User: The target is a NUDIX hydrolase from Burkholderiaceae: MSPDPVIARDDDAMPAPQNTPPAYAVLYDDFGTFLIATKRERSYYYLSENGETVNYRGIDLTGKKGGGLNALPGGRNDENDTEKCARREFFEETGVELPRSVGPDRTKIKSFERDAYSAAYFRAKTGEVASTFSAISSISLPNSRDIVAKIIKEKYTQRSQVMDYVVREKFSVWPQDNELDSVACWNIKNSNQWDKIKSWRGDQVIGWYYEVLKYLRVDIFNLNV

The starting minibinder is: MLLKFNVEDFKTAEEIRKFLKGEAADVVKKFFGGIDDEHIDEMSLKELKAFLKMLQQMQEQDQ

Folding the sequences together gives this model.
């Protein structure tokens, strides 16, 4: 028997705009260390408008979506709150919570390009960027790779099949969204790494990460461009 | 020129602290300039192992 019919919304009355700009997460410490990612070229499970999607053939993220390029964790801000969105997206993409010590008093918010995007700058204590990096790189992302391998091997098409596997293997730390390939720690004071970031300026796909990281370098660390 | 080490060879936090303050001190200063003995002493064993992994990664990227 057919389930409930799809209920069409009455759209004659336009709601107020609900979407806020995308929000990005910058986890950094007082020594200039920050977490940066590389985006996957192909994703096998992800969160979408209609919930959770699993695709054993994968979705191509190259080109305009930035697959294979550096990225900051982030996404669309349905909370209308840059800090809350950046925290949620960080957890969804990395599988690891931001350090407990990073509350509102250690967080700066910046909007860019007339609110076209925003970032939250989470100021960690000594050692916390490193421990977060280690949890992501040594536990969470390896677990995600195991999950992807299982999806491909068994040709999963449903989230419930993935969840049964996750429960069976007792994965407790894994990303909800298979968008990241790897993470690294860079230092905003490092001239070679800053030269790489400057090369992103104006790029249609990753140029906004230059603007986000320029704020970290110039406004937070008081360094030259 | 790379400082070579295996994180798994360290058994205690004190072994890591001595390594960071001694053999690795120049590398730590290169990447973390303002970190001092107090900051190293306040990290747990888990955090110290994570710090070593991060230091390895930063050396690799500096190549």
């Amino acid at each position: 028997m057919s389930p409930d019919p799809v209920i069409a919304r009455d759209d004659d009355a336009m709601p107020a705009p609900q979407n806020t700009p995308p929000a990005y997460a910058v986890l950094y410490d007082d020594f200039g260390t920050f977490l940066i990612a590389t985006k996957r070229e192909r994703s096998y499970y992800y969160l979408s408008e209609n919930g959770e999607t699993v695709n054993y053939r994968g979705i191509d993220l190259t080109g305009k979506k930035g697959g294979g390029l550096n990225a900051l964790p982030g996404g669309r801000n349905d909370e209308n709150d840059t800090e809350k969105c950046a925290r949620r997206e960080f957890f969804e993409e990395t599988g690891v919570e931001l350090p407990r010590s990073v509350g509102p008093d250690r967080t700066k918010i910046k909007s860019f390009e007339r609110d076209a995007y925003s970032a939250a700058y989470f100021r960690a204590k000594t050692g916390e960027v490193a421990s977060t990096f280690s949890a992501i790189s040594s536990i969470s992302l390896p677990n995600s790779r195991d999950i992807v391998a299982k999806i491909i091997k068994e040709k999963y098409t449903q989230r419930s099949q993935v969840m049964d596997y996750v429960v069976r293997e007792k994965f407790s730390v894994w990303p909800q969204d298979n968008e990241l390939d790897s993470v690294a720690c860079w230092n905003i004071k490092n001239s070679n790494q800053w030269d790489k970031i400057k090369s992103w300026r104006g790029d249609q796909v990753i140029g906004w990460y230059y603007e986000v990281l320029k704020y970290l370098r110039v406004d937070i660390f008081n360094l030259n461009v | 020129m790379l400082l070579k080490f295996n994180v798994e060879d360290f058994k205690t936090a004190e072994e890591i602290r001595k390594f960071l303050k001694g053999e690795a001190a120049d590398v730590v200063k290169k990447f973390f300039g303002g970190i001092d003995d107090e900051h190293i002493d306040e990290m747990s064993l888990k955090e110290l192992k994570a710090f070593l992994k991060m230091l390895q990664q930063m050396q690799e990227q500096d190549q």

What is the site like?

Reply: It spans a target helix carrying A130, F133 and S134, a strand from V183 to N187, and nearby F31, T33, T126 and G127, mixing nonpolar surface with hydrogen-bonding groups. The starting binder has no reliable placement on it. Every structure and binding effect here is a computational prediction, not a measurement.

User: What does K53→E do?

Reply: K53 sits in the binder's fourth helix, with no contacts that can be assigned. The design is a better predicted binder and becomes the running best. E53 hydrogen-bonds to target S134 and S138, probably because a carboxylate readily accepts bonds from serine hydroxyls.

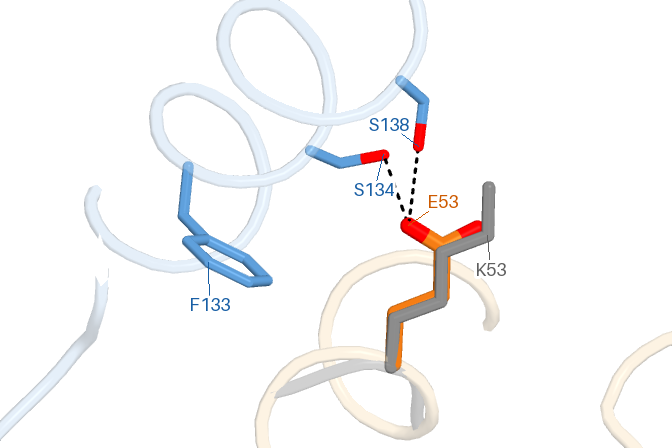
K53→E beside target F133, S134 and S138, with the old side chain gray, the new one orange and target residues blue. In every panel, a dashed line is a polar contact in that particular model; the discussion ignores those that don't recur across predictions.

User: And I35→W + E53→Q + M58→L?

Reply: The binder's loop residue I35 rests against target F31, E53 bonds to the serines, and M58 in helix 4 grazes target C185, W186 and N187. This design comes out behind in the prediction. Its placement is uncertain, and the loss cannot be pinned on any one edit.

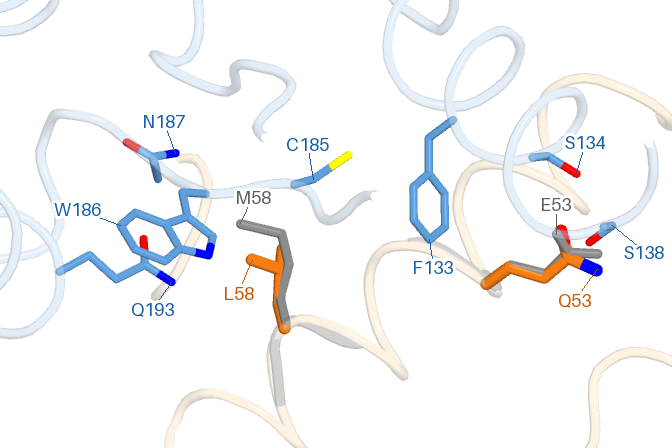
M58→L and E53→Q overlaid on the earlier pose, near target S134, S138, C185 and W186.

User: What about H39→D?

Reply: H39, in binder helix 3, lies against target F31 and T126. The design is predicted to bind more weakly. No clear pose emerges; a small, charged aspartate may be a poor substitute for a ring beside phenylalanine.

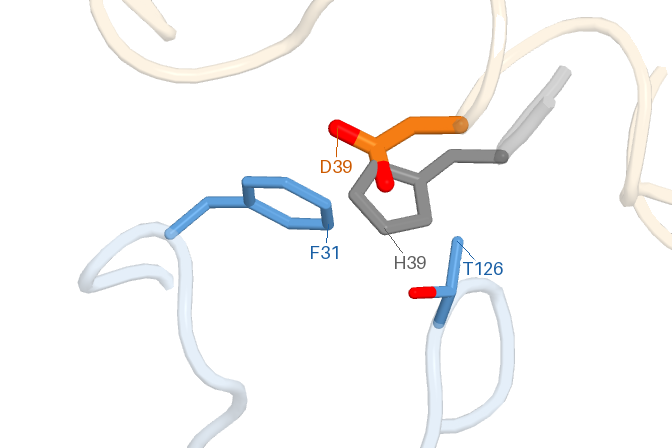
H39→D with target F31 and T126.

User: How does Q57→N fare?

Reply: Q57, in helix 4, contacts target F133 and A184 and hydrogen-bonds to the backbone of C185. The design comes out far behind in the prediction, without a dependable pose. Asparagine keeps the amide but is a carbon shorter, which may make that backbone harder to reach in this setting.

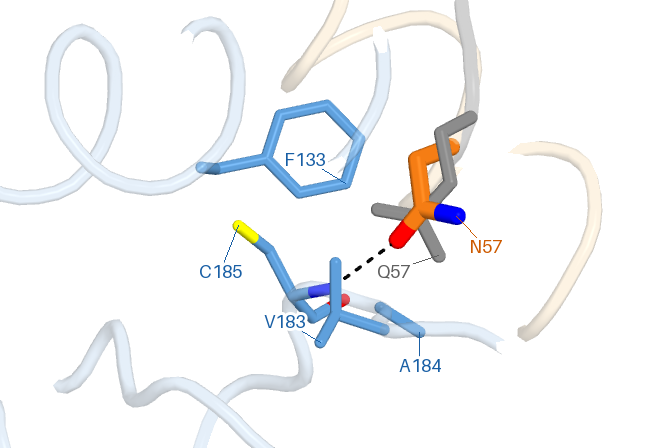
Q57→N with target F133, A184 and C185.

User: What happens with E47→R?

Reply: E47, also in helix 4, only brushes target G127 and S131. The design is a far poorer predicted binder and cannot be placed reliably. Such light contacts do not explain the loss, though the charge reversal may matter.

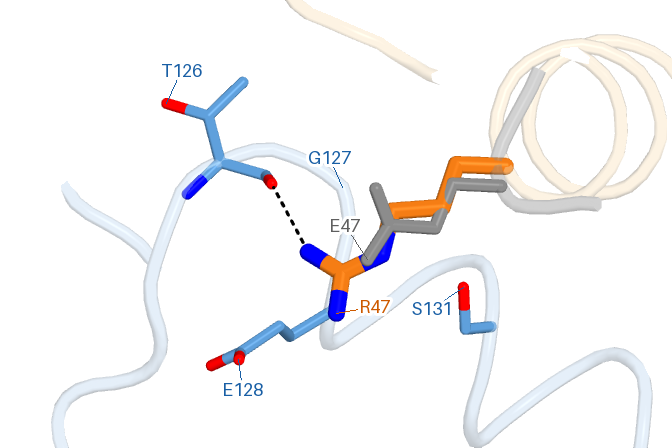
E47→R with target G127, E128 and S131.

User: And M58→Y?

Reply: M58 skims the target strand at C185, W186 and N187. With tyrosine, the design is predicted to bind much more weakly. It has no settled position, perhaps because a rigid ring cannot fit where flexible methionine does.

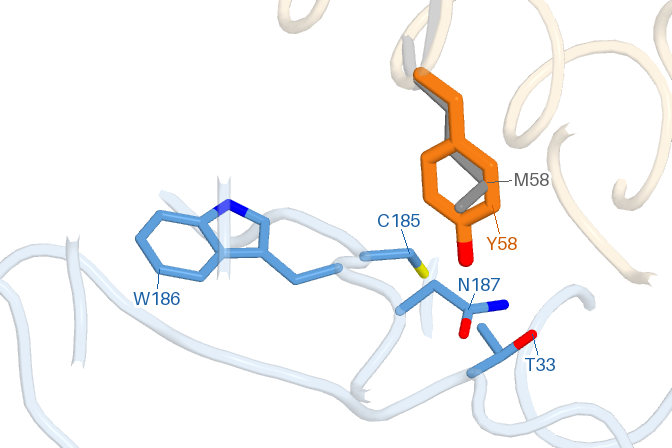
M58→Y overlaid on the earlier pose, near target T33, C185, W186 and N187.

User: What does E53→N do?

Reply: E53 hydrogen-bonds to target S134 and S138. The design falls far behind in the prediction, and its pose is unclear. Asparagine is shorter and neutral, so the serines may favor glutamate's reach, its charge or both.

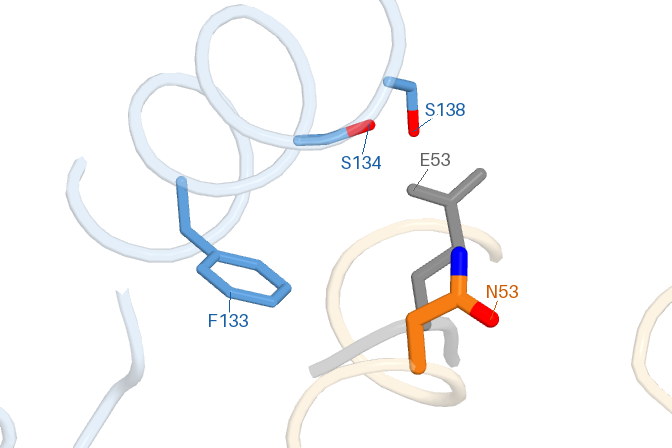
E53→N with target F133, S134 and S138.

User: How about M54→Y?

Reply: M54, in helix 4, nestles among target T33, A130, F133 and C185. The result is a much poorer predicted binder with no trustworthy placement. This largely nonpolar pocket probably lacks room for a ring tipped with a hydroxyl.

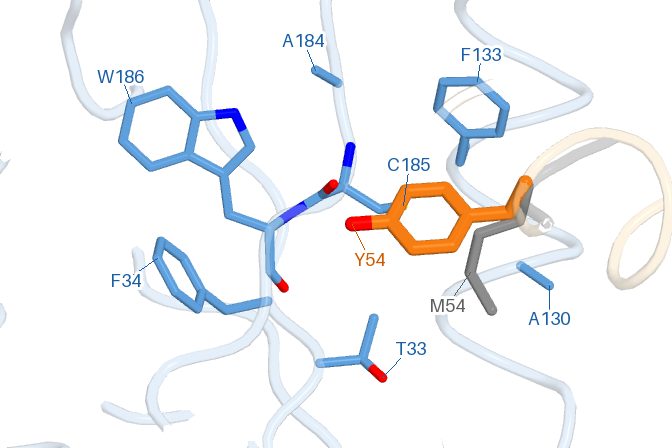
M54→Y overlaid on the earlier pose, among target T33, A130, F133 and C185.

User: And Q61→E?

Reply: Q61, near the end of helix 4, hydrogen-bonds to target W186. The design comes out ahead in the prediction, so E61 joins E53 in the running best. The glutamate only grazes target A184, W186 and Q193, which leaves the gain unexplained.

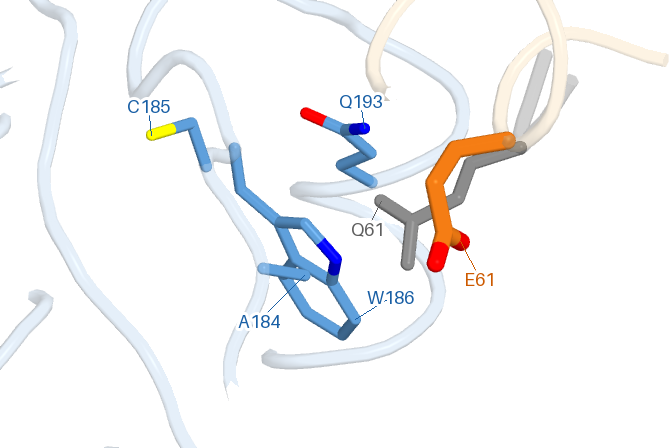
Q61→E with target A184, W186 and Q193.

User: What about E53→L + Q57→W + M58→E?

Reply: E53 bonds to the target serines, Q57 meets target F133, A184 and the C185 backbone, and M58 now leans on C185. The design is predicted to bind far more weakly, with no reliable pose. Leucine's side chain cannot hydrogen-bond, tryptophan is bulky, and glutamate brings charge to a nonpolar contact; any of these could contribute.

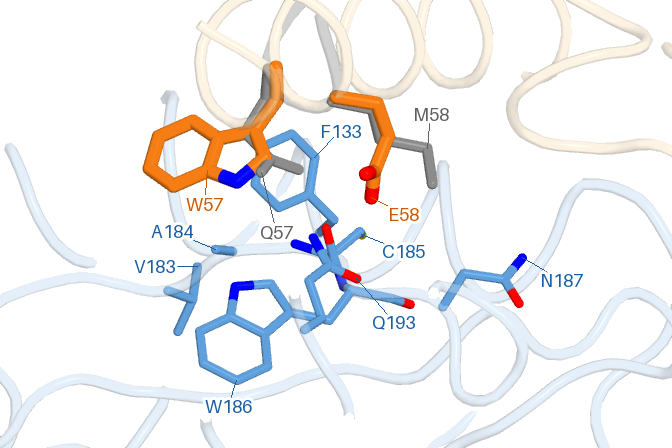
M58→E and Q57→W overlaid on the earlier pose, near target F133, A184, C185 and W186.

User: How does I35→L fare?

Reply: I35 reaches from its loop to target F31. The design is predicted to bind more tightly, and L35 enters the running best. Leucine touches the same ring, so the contacts reveal no clear cause; its different branching may suit the loop better.

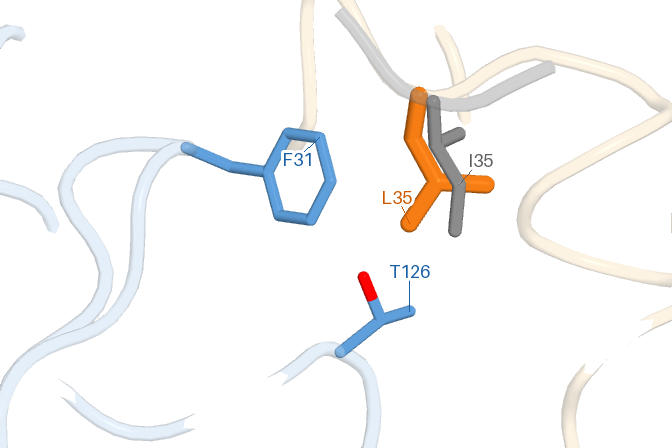
I35→L with target F31 and T126.

User: And L2→I + G33→P + Q57→N?

Reply: In the binder's loops, L2 has no lasting target contact and G33 brushes target F31 and K189. Q57 still meets target F133, A184 and the C185 backbone. The design comes out about level in the prediction, so the running best stays.

I2 makes no stable contact either, P33 rests on target K189, and N57 preserves glutamine's contacts. Binder M54 and E61 gain packing against target V129 and A184, respectively. Gains and losses may be cancelling.

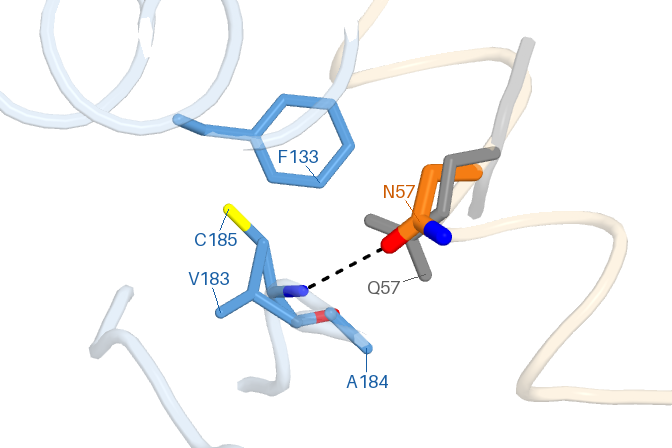
Q57→N with target F133, V183, A184 and C185.

User: What does Q57→N do alone on this running best?

Reply: Q57 again starts against target F133 and A184, bonded to the C185 backbone. The design is a poorer predicted binder. N57 retains those contacts, while binder H39, M54 and E61 gain packing on target T126, V129 and A184, respectively, so the contacts do not account for the loss. The comparison suggests that L2→I + G33→P offsets a cost of asparagine.

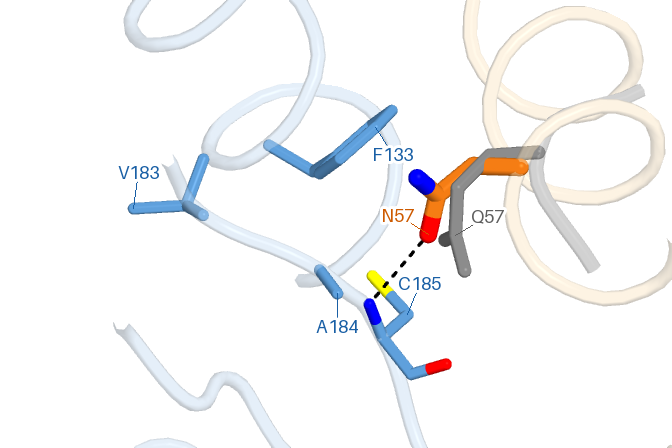
Q57→N beside target F133, A184 and C185.

User: What about F32→I + G33→P + Q57→N?

Reply: Binder loop residue F32 lies against target T33, G33 skims target F31 and K189, and Q57 has the same contacts as before. The design is predicted to bind far more tightly, and all three edits pass into the running best.

I32 sits against target F31, P33 lightly touches target F31, N187 and K189, and N57 keeps the packing and backbone bond. Binder M58 gains contact with target T33, and E61 with target A184. Removing the ring at binder position 32 may make room for M58, but that edit is never tested alone, so the credit belongs to the combination.

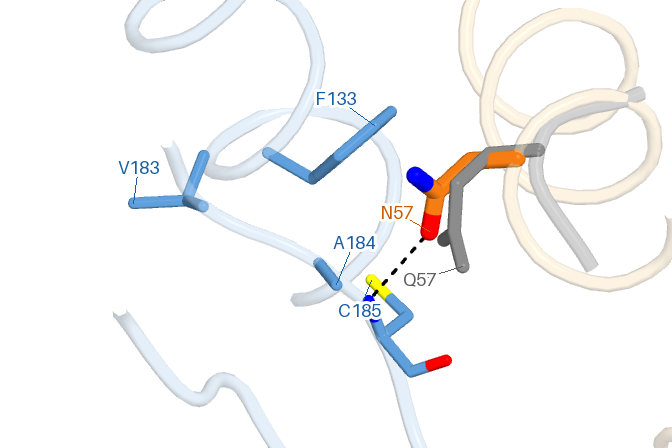
Q57→N near target F133, V183, A184 and C185.

User: And P33→N + H39→G + N57→H?

Reply: P33 grazes target F31, N187 and K189, H39 rests on target F31, and N57 meets target F133, A184 and the C185 backbone. The design comes out behind in the prediction.

N33 only brushes target F31 and K189, and G39 target T126. H57 keeps the packing but loses the backbone bond, and the newly gained contacts of M58 and E61 disappear. These losses plausibly add up, though their shares cannot be separated.

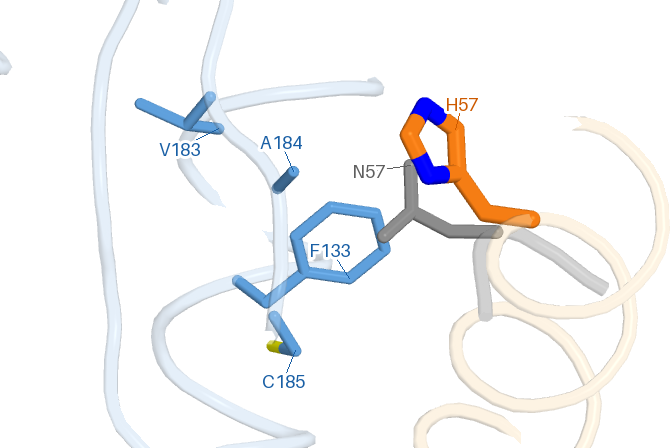
N57→H with target F133, A184 and C185.

User: What does M43→L do?

Reply: M43, in a binder loop, lies across target T126 and G127. The design is a far poorer predicted binder, and its placement becomes uncertain. Branched leucine may fit badly where a slender chain can follow the target loop.

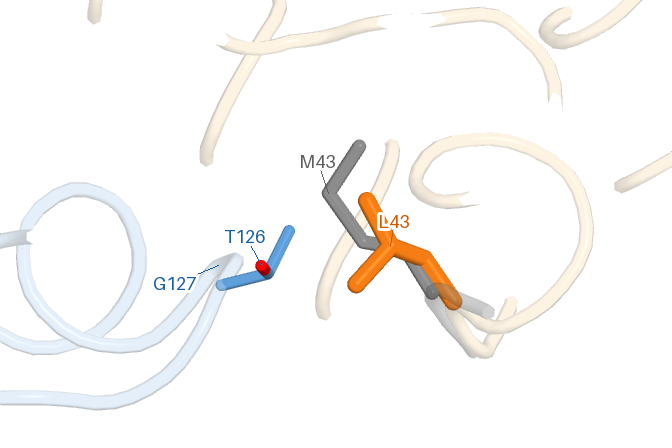
M43→L overlaid on the earlier pose, beside target T126 and G127.

User: And M43→A?

Reply: The running best still has M43 against target T126 and G127. The design is predicted to bind more weakly. A43 makes no lasting target contact, although binder H39 picks up T126 and binder F51 picks up G127. Alanine costs less than leucine, suggesting that a gap is easier to accommodate here than an ill-fitting shape.

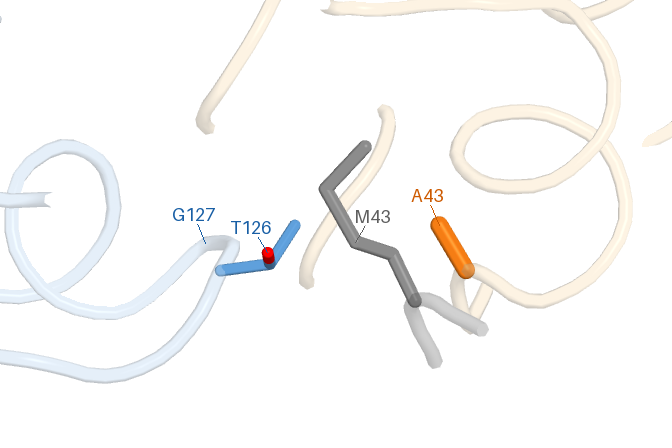
M43→A with target T126 and G127.

User: Which design is best overall?

Reply: The one carrying F32→I + G33→P + I35→L + K53→E + Q57→N + Q61→E. It is a far better predicted binder than the start, with a confidently modelled interface.

Its sequence is: MLLKFNVEDFKTAEEIRKFLKGEAADVVKKFIPGLDDEHIDEMSLKELKAFLEMLQNMQEEDQ

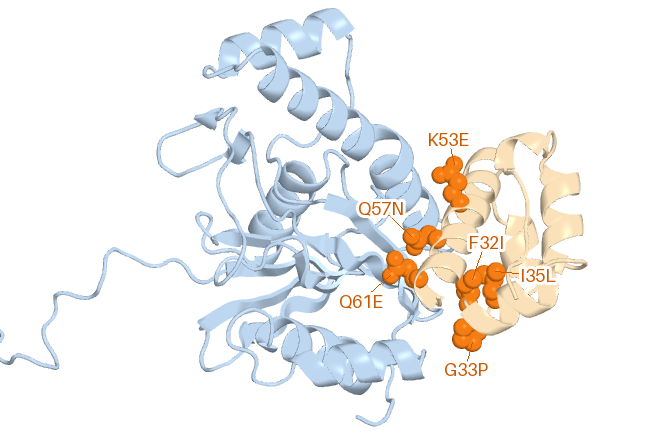
The final complex, with the target pale blue, the binder pale orange and side chains that differ from the start as orange spheres.

User: What does this target want from a binder?

Reply: The predictions favor an interface built around binder helix 4. Its polar anchors are glutamate at 53 for target S134 and S138, and an amide at 57 for the target's C185 backbone. Glutamine is preferred there in direct comparisons, while asparagine comes out ahead only alongside I32 and P33. Glutamate is also favored at 61, and hydrogen-bonds to target W186 in the final model. Flexible methionines at 54 and 58 cover target T33 and C185, while binder A50 and F51 rest on target A130.

Outside that helix, the predictions favor aliphatic I32 and L35 and the H39 ring around target F31, with methionine at 43 against target T126 and G127. The binder's own F31 adds a backbone hydrogen bond to target N187.

They disfavor tyrosine at binder positions 54 and 58, lysine or asparagine at 53, aspartate at 39, arginine at 47, and leucine or alanine at 43.